The target was a YCII-related domain-containing protein from the Terrabacteria group.

Target sequence: MKYLFLLYGTPLDEQSAEEQRETYTAYKAANEALAKAGVLIDCAPLQPVSASTTVQVRDGETLLTDGPAAEIKEHFGGYTLVECADLDEALRWAALMPAANGGSVEVRPLVPVEVPA

Starting nanobody sequence: QVQLVESGGGLVQAGGSLRLSCAASRRTPKLYSMAWFRQAPGKEREFVAKIILKDGSTTYGDSVKGRFTISRDNAEYLVYLQMDSLKPEDTAVYYCAANAGASDDDDEEFYAYWGQGTQVTVSS

The predicted pose of the binder on its target:
Amino acid sequence: MKYLFLLYGTPLDEQSAEEQRETYTAYKAANEALAKAGVLIDCAPLQPVSASTTVQVRDGETLLTDGPAAEIKEHFGGYTLVECADLDEALRWAALMPAANGGSVEVRPLVPVEVPA
Amino acid sequence: QVQLVESGGGLVQAGGSLRLSCAASRRTPKLYSMAWFRQAPGKEREFVAKIILKDGSTTYGDSVKGRFTISRDNAEYLVYLQMDSLKPEDTAVYYCAANAGASDDDDEEFYAYWGQGTQVTVSS
């Protein structure tokens, strides 16, 4: 089964350049451990919310708003996608992520969906 | 990159004592736990001991419980393994390991950082 880890920690734009390198290094090491175990599908850090743009279409009009959608958590900094046997295993892998130490990791199972060709 | 550097290995007679040290070459990233593993020739790597750096809580493998003590310095990224009542079966390469998450698992796959190892040889 596939599980998405939503990684919540200190935003990159609230970190010094040295702290950003430290954060990147910690996540790289954790994701490499997942890769060595054969469970890692994908991962990426995200730019700060200040770099986001929200798109909505209302009455046929496209609306672009700088920043994130109004109801998302402000400290969302990246994701890791894994495939493993069950939720219990996914939670053990999620605990390895640096966000679990002082921040949060939201673990959400994927719904199996076939993408049309 | 965090590099872990082990020291204190060597040759010791059975019944003797030895103290291993592990230091992180950098204070970052923030580490959650540090552990010792060992590997004898031809055997799988074995969990020895773990310490949670925040609160000092410890866990030991069954084969070393009561003989080995893991401890930390107040400079949170320096860890010791005091090995007492050493036996020839304790002969192995001892590895320091660490993780920056919050995993409480003892299996080696849950440690992202590893040292090069230090040889401990216990003669009879």
């Amino acid at each position: 089964m596939k599980y998405l880890f939503l990684l919540y920690g200190t935003p990159l734009d609230e970190q010094s350049a040295e702290e950003q390198r430290e954060t990147y290094t910690a996540y790289k090491a954790a994701n490499e451990a997942l890769a060595k175990a054969g469970v890692l599908i994908d991962c990426a850090p995200l730019q700060p919310v200040s770099a986001s743009t929200t798109v909505q279409v209302r009455d046929g009009e496209t609306l672009l708003t700088d920043g994130p959608a109004a109801e998302i958590k402000e400290h969302f900094g990246g994701y890791t996608l894994v495939e493993c046997a069950d939720l219990d295993e996914a939670l053990r892998w999620a605990a390895l992520m640096p966000a679990a130490n002082g921040g949060s990791v939201e673990v959400r199972p994927l719904v199996p969906v076939e993408v049309p060709a | 990159q965090v590099q872990l550097v082990e020291s204190g290995g060597g040759l010791v007679q059975a019944g003797g004592s030895l103290r291993l040290s592990c230091a992180a070459s950098r204070r970052t990233p923030k580490l959650y736990s540090m552990a010792w593993f060992r590997q004898a020739p031809g055997k799988e790597r074995e969990f020895v001991a773990k310490i949670i750096l925040k609160d000092g809580s410890t866990t030991y493998g069954d084969s070393v419980k009561g003989r080995f003590t893991i401890s930390r310095d107040n400079a949170e990224y320096l860890v010791y393994l005091q090995m007492d009542s050493l036996k020839p079966e304790d002969t192995a390469v001892y590895y320091c390991a660490a993780n920056a998450g919050a995993s409480d698992d003892d299996d080696e796959e849950f440690y992202a950082y590893w040292g090069q190892g230090t040889q401990v040889t216990v003669s009879s």

Every structure and binding outcome here was predicted by computation, not measured.

## Gly101 to Phe

Versus the starting nanobody, which served as the reference, the Gly101 to Phe variant was probably a much weaker binder. This CDR3 glycine had lightly brushed target Ala95, Leu96, Met97, Pro98 and Asn101. With Phe there, the binder could not be placed reliably, suggesting that the loop lay too close to the target to admit a ring. Glycine stayed.

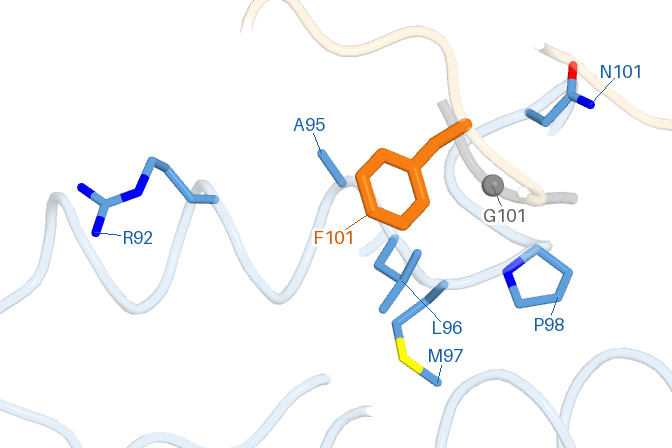
Binder Gly101 to Phe overlaid on the reference pose, with the old residue gray, the new orange, and target Arg92, Ala95 through Pro98 and Asn101 blue. Only one of the repeated predictions is pictured each time, with dashes for its possible hydrogen bonds; the text counts only contacts that most of the models share.

## Arg26 to Asn and Gly101 to Ala

For Arg26 to Asn with Gly101 to Ala, the predicted binding outlook was strongly negative. In the reference, CDR1 Arg26 formed a salt bridge with target Glu18, while Gly101 skimmed the surface around target Leu96. The variant had no dependable binding geometry and was dropped. Either the lost charge or crowding by the added methyl could have been responsible.

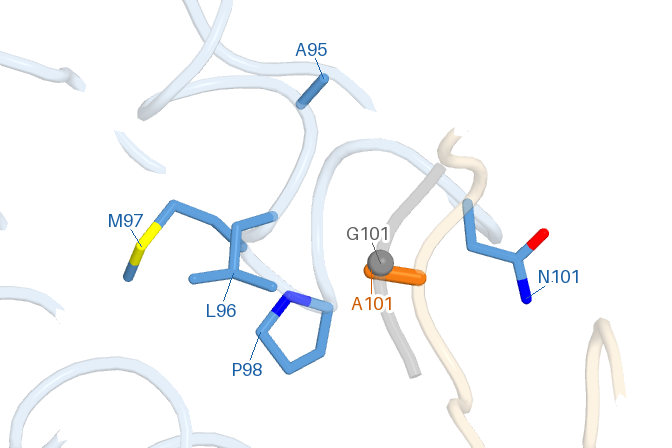
Binder Gly101 to Ala beside target Ala95 through Pro98 and Asn101.

## Pro29 to Trp

Under Pro29 to Trp, the modelled affinity moved sharply downward. The CDR1 proline had rested against target Ala26, and no convincing complex emerged with Trp. Proline offers a compact nonpolar surface and restrains the backbone, so the mutation may have both crowded the target helix and loosened the loop. Proline was retained.

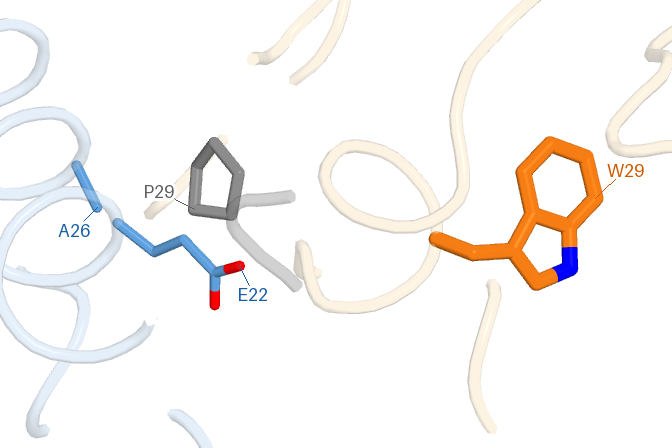
Binder Pro29 to Trp overlaid on the reference pose, with target Glu22 and Ala26.

## Tyr32 to Asn and Ser103 to Asn

Following Tyr32 to Asn and Ser103 to Asn, predicted binding was greatly reduced. CDR1 Tyr32 had leaned on target Asn101. CDR3 Ser103 had nestled against target Ala95 and Leu96, sharing a backbone-to-backbone hydrogen bond with Ala95. The variant's placement was uncertain, and it was set aside. The loss of aromatic surface could not be separated from the added bulk at position 103.

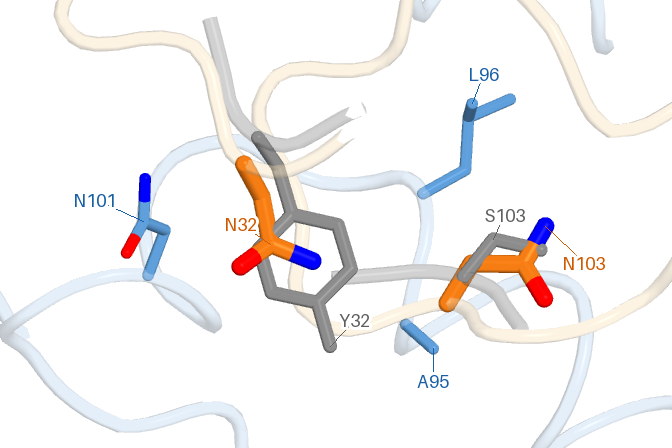
Binder Tyr32 to Asn and Ser103 to Asn, with target Ala95, Leu96 and Asn101.

## Arg26 to His

Arg26 to His was worth a look because it left predicted binding about the same. The CDR1 salt bridge to target Glu18 became a hydrogen bond, and binder Lys30 gained a backbone hydrogen bond to target Asn101. The ion pair therefore seemed replaceable, at least when a polar contact remained. The reference kept Arg26.

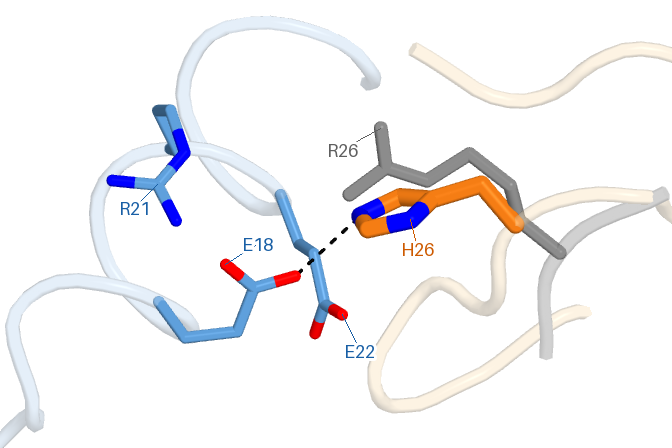
Binder Arg26 to His near target Glu18, Arg21 and Glu22.

## Ala100 to Ser and Gly101 to Asn

Against the reference, the variant with Ala100 to Ser and Gly101 to Asn was probably a far weaker binder. CDR3 Ala100 had made a backbone hydrogen bond to target Asn101, with the neighbouring glycine just grazing the surface. The variant found no trustworthy fit and was discarded. All replacements of Gly101 fared very poorly, consistent with a need for glycine's size or flexibility, though Ser100 may have contributed here.

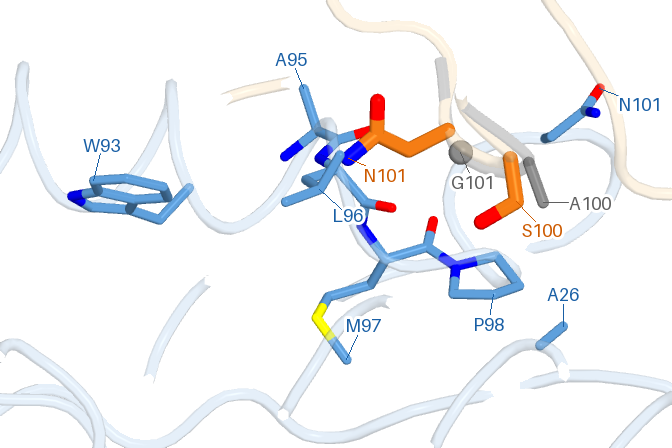
Binder Ala100 to Ser and Gly101 to Asn overlaid on the reference pose, with target Ala26, Trp93, Ala95 through Pro98 and Asn101.

## Asp106 to Tyr

The binding outlook for Asp106 to Tyr was likely negative. This CDR3 aspartate had no consistent partner on the target, yet the complex became uncertain with Tyr. Contacts did not explain the result, although an effect on loop shape or charge was possible. Aspartate stayed.

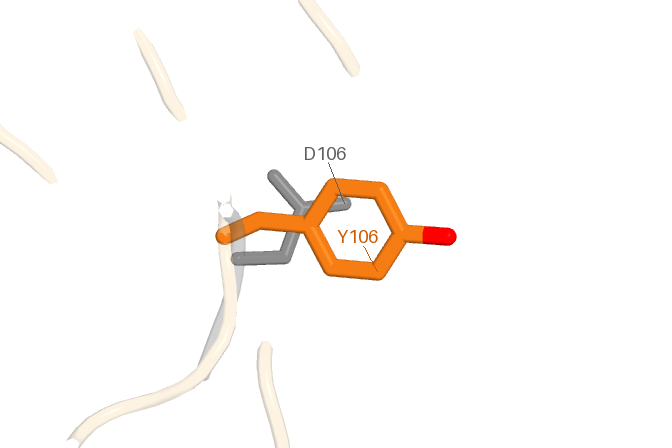
Binder Asp106 to Tyr, with no target residue close enough to draw.

## Glu109 to Leu

With Glu109 to Leu, the computed affinity moved downward. CDR3 Glu109 had lain against target Trp93, whereas the Leu variant could not be positioned with confidence and was not kept. Leucine would ordinarily suit an aromatic neighbour, so glutamate's reach or its charged, water-facing tip may have mattered more than hydrophobicity.

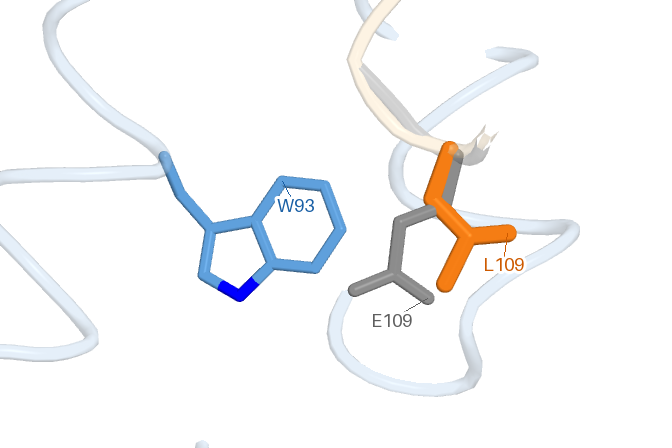
Binder Glu109 to Leu beside target Trp93.

## Leu31 to Ile and Phe110 to Tyr

After Leu31 to Ile and Phe110 to Tyr, expected binding was essentially unaltered. In CDR1, Ile31 grazed target Asn101 just as Leu had. In CDR3, Tyr110 preserved the ring's contacts with target Arg92 and Trp93 and added a hydrogen bond to Arg92. Both conservative mutations appeared tolerated, but neither was carried forward.

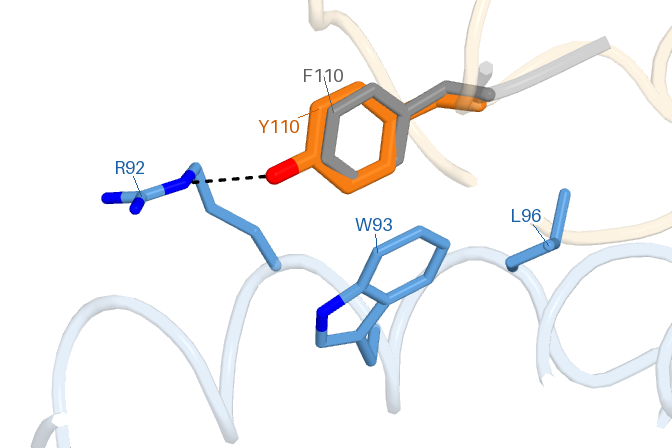
Binder Phe110 to Tyr with target Arg92, Trp93 and Leu96.

## Ser103 to Lys

Ser103 to Lys deserved attention because it severely impaired predicted binding. Serine had fitted against target Ala95 and Leu96 with its main chain bonded to that of Ala95, but Lys gave no credible complex. A long cationic side chain may have been too large for that close approach, or repelled by nearby target Arg92. The size explanation would also fit the earlier Asn103 variant. Serine remained.

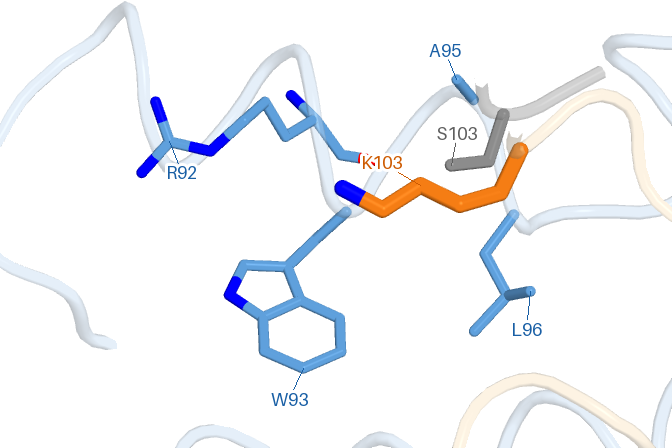
Binder Ser103 to Lys among target Arg92, Trp93, Ala95 and Leu96.

## Leu31 to Lys

Compared with the reference, the Leu31 to Lys variant was probably a much weaker binder. Leu31 had made only glancing contact with target Asn101, too little to explain why the variant lacked a reliable fit. Since Ile had been tolerated, a hydrophobic residue here may have supported the binder's own loop structure. Leucine was kept.

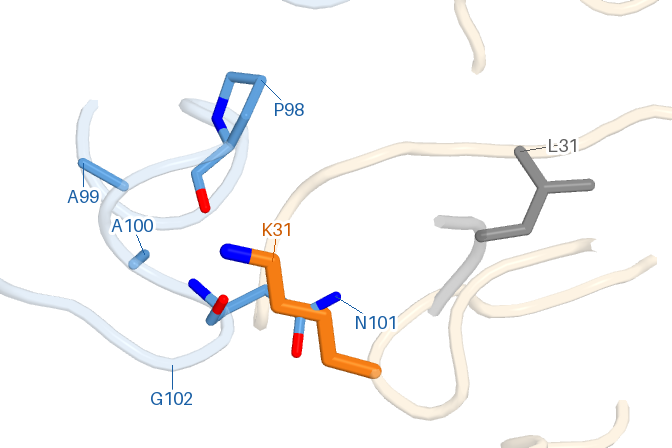
Binder Leu31 to Lys overlaid on the reference pose, with target Pro98 through Gly102.

## Phe110 to Glu

For Phe110 to Glu, the modelled binding outlook was strongly negative. The phenyl ring had sat against target Arg92 and Trp93, and its replacement left the binding geometry unresolved. Although Glu could in principle pair with arginine, this patch appeared to prefer the broad aromatic face shared by Phe and Tyr. The mutation was dropped.

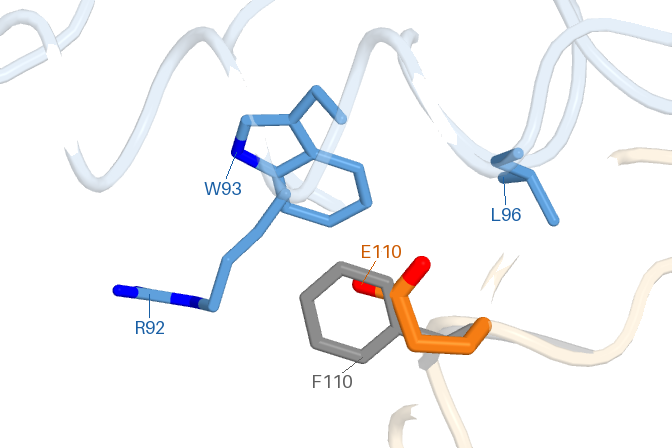
Binder Phe110 to Glu overlaid on the reference pose, with target Arg92, Trp93 and Leu96.

## Ala100 to Met

Under Ala100 to Met, predicted affinity fell. Alanine had supplied a backbone hydrogen bond to target Asn101, while the variant's contacts could not be assigned reliably. Such a bond needs no particular side chain, but the longer methionine may have pushed CDR3 out of position to form it. Alanine stayed.

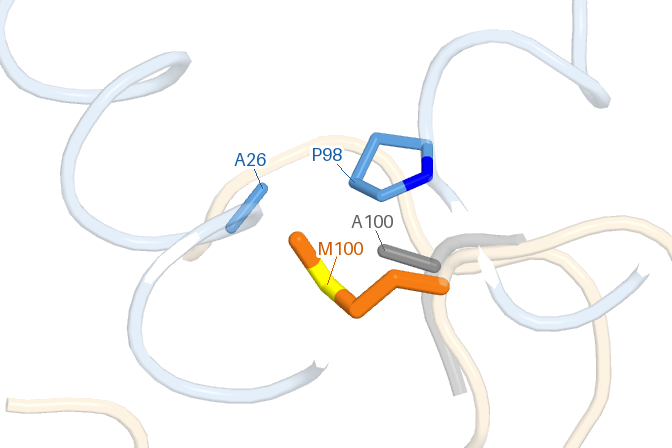
Binder Ala100 to Met near target Ala26 and Pro98.

## Tyr32 to Gly and Glu109 to Thr

Following Tyr32 to Gly and Glu109 to Thr, computed binding was reduced. The pair removed the ring that had met target Asn101 and shortened the side chain that had reached target Trp93. No well-defined complex resulted, and the reference stood. Lost surface contact was a plausible cause, though neither mutation could be blamed individually.

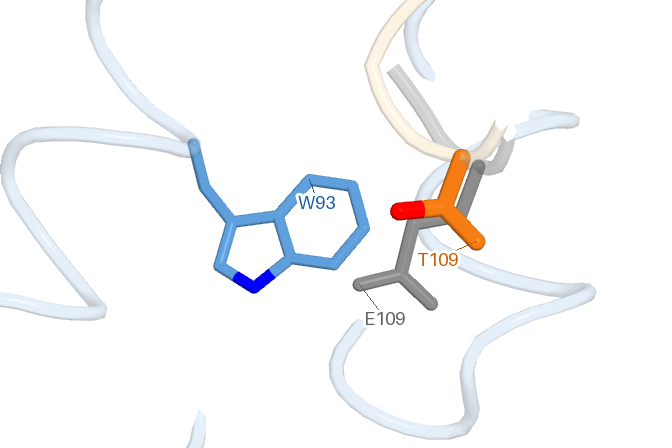
Binder Glu109 to Thr beside target Trp93.

## Phe110 to Tyr

Phe110 to Tyr alone was informative because it hardly moved predicted binding. The ring again met target Arg92 and Trp93 and gained a hydrogen bond to Arg92, but this time binder Asp105 lost its salt bridge to that arginine. One polar contact may have offset the other, although Tyr had also brought no gain alongside Ile31, where no such loss appeared. Phe110 remained.

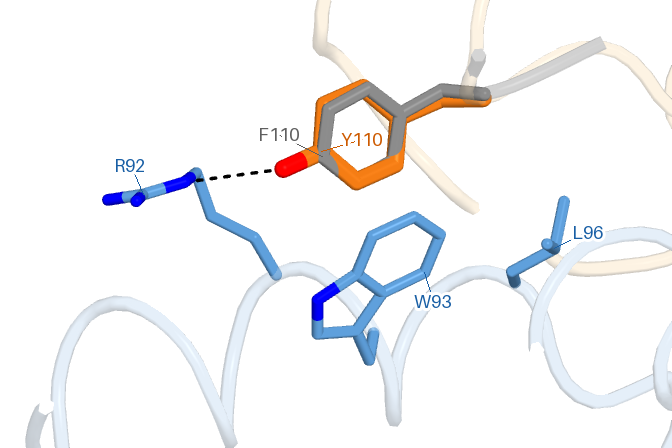
Binder Phe110 to Tyr beside target Arg92, Trp93 and Leu96.

## Thr28 to Lys and Ala112 to Val

Versus the reference, the variant with Thr28 to Lys and Ala112 to Val was probably the stronger binder. In CDR1, Lys28 gave up threonine's hydrogen bond to target Glu22 but still lay against that residue. In CDR3, Val112 kept alanine's contact with target Ala29 and also reached target Ala30 and Leu96.

Valine's extra methyl groups may have filled a shallow nonpolar space, while lysine's charge may have suited its acidic surroundings. Neither mutation was tested alone, so the credit belonged to the pair. This variant became the reference.

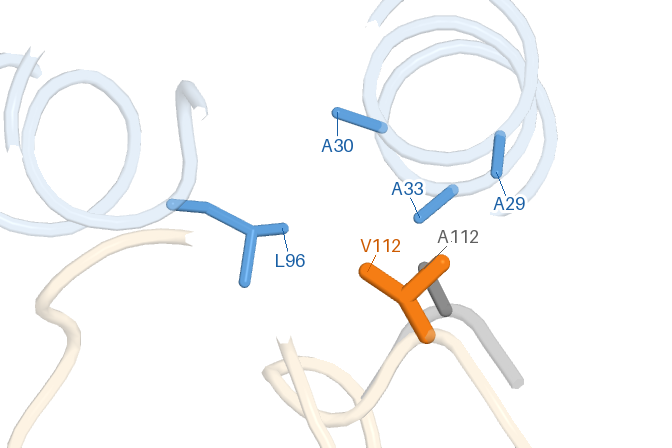
Binder Ala112 to Val among target Ala29, Ala30, Ala33 and Leu96.

## Tyr111 to Val

On that new reference, the binding outlook for Tyr111 to Val was likely positive. CDR3 Tyr111 had made no lasting target contact, and Val only brushed target Ala33. Nearby, binder Phe110 gained contact with target Leu96 as binder Asn99 lost it. The smaller, beta-branched residue may thus have helped indirectly, by letting the loop settle differently. Val111 joined Lys28 and Val112 in the reference.

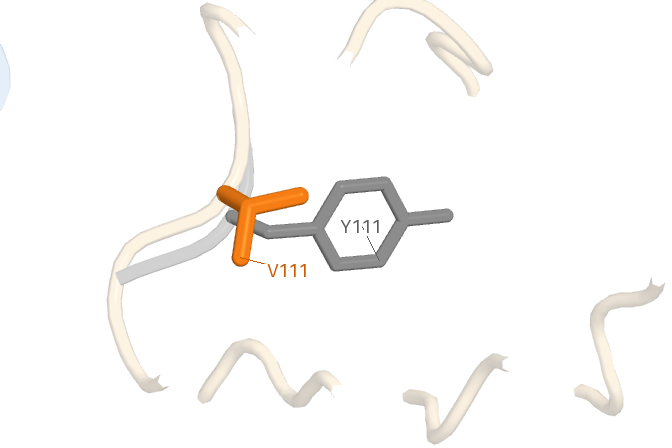
Binder Tyr111 to Val, with no target residue near enough to draw.

## Glu109 to Asp and Val111 to Ile

Under Glu109 to Asp and Val111 to Ile, modelled affinity did not appreciably move. Glu109 had rested against target Ala37 and Trp93, whereas the shorter Asp only skimmed Trp93. Ile111 brushed target Ala33 as Val had. Binder Asp107 gained a salt bridge to target Arg92, which may have compensated for the lost contact. Neither mutation was adopted.

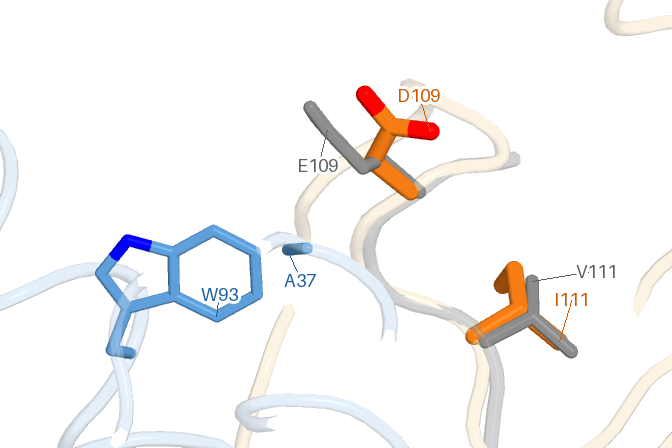
Binder Glu109 to Asp and Val111 to Ile, with target Ala37 and Trp93.

## The final design and what the target favored

The best design combined Thr28 to Lys, Tyr111 to Val and Ala112 to Val. It was predicted to bind far better than the starting nanobody, with moderate confidence in its interface.

Final sequence: QVQLVESGGGLVQAGGSLRLSCAASRRKPKLYSMAWFRQAPGKEREFVAKIILKDGSTTYGDSVKGRFTISRDNAEYLVYLQMDSLKPEDTAVYYCAANAGASDDDDEEFVVYWGQGTQVTVSS

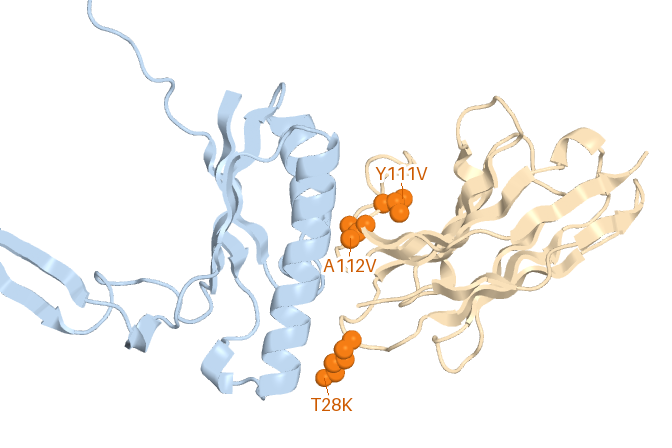
The whole final complex, with the target pale blue, the binder pale orange and the side chains of Lys28, Val111 and Val112 as orange spheres.

CDR3 carried most of the modelled interface on this largely helical site. Binder Ala102 and Ser103 bonded backbone to backbone with target Ala95, and binder Ala100 made a backbone hydrogen bond to target Asn101. The predictions favored small residues along this stretch, especially Gly101 and Ser103.

Further along CDR3, they favored Phe or Tyr at 110 against target Arg92 and Trp93, and an acidic residue at 109. Binder Asp105 also paired with target Arg92, though it was never varied. Compact branched side chains suited 111 and 112, with Val112 spanning target Ala29, Ala30 and Leu96.

In CDR1, the predictions favored Pro29 against target Ala26 and Leu or Ile at 31, and accepted Arg or His at 26. Lys28, supported only jointly with Val112, formed a salt bridge with target Glu19 in the final model. Tyr32, against target Asn101, seemed worth retaining, although it was only changed in double mutants.

The predictions argued against bulk at binder positions 29, 100, 101 and 103, charge in place of Leu31 or Phe110, and hydrophobic replacements for Asp106 or Glu109. Overall, they favored preserving the close backbone approach of CDR3 while making modest nonpolar adjustments near the end of that loop.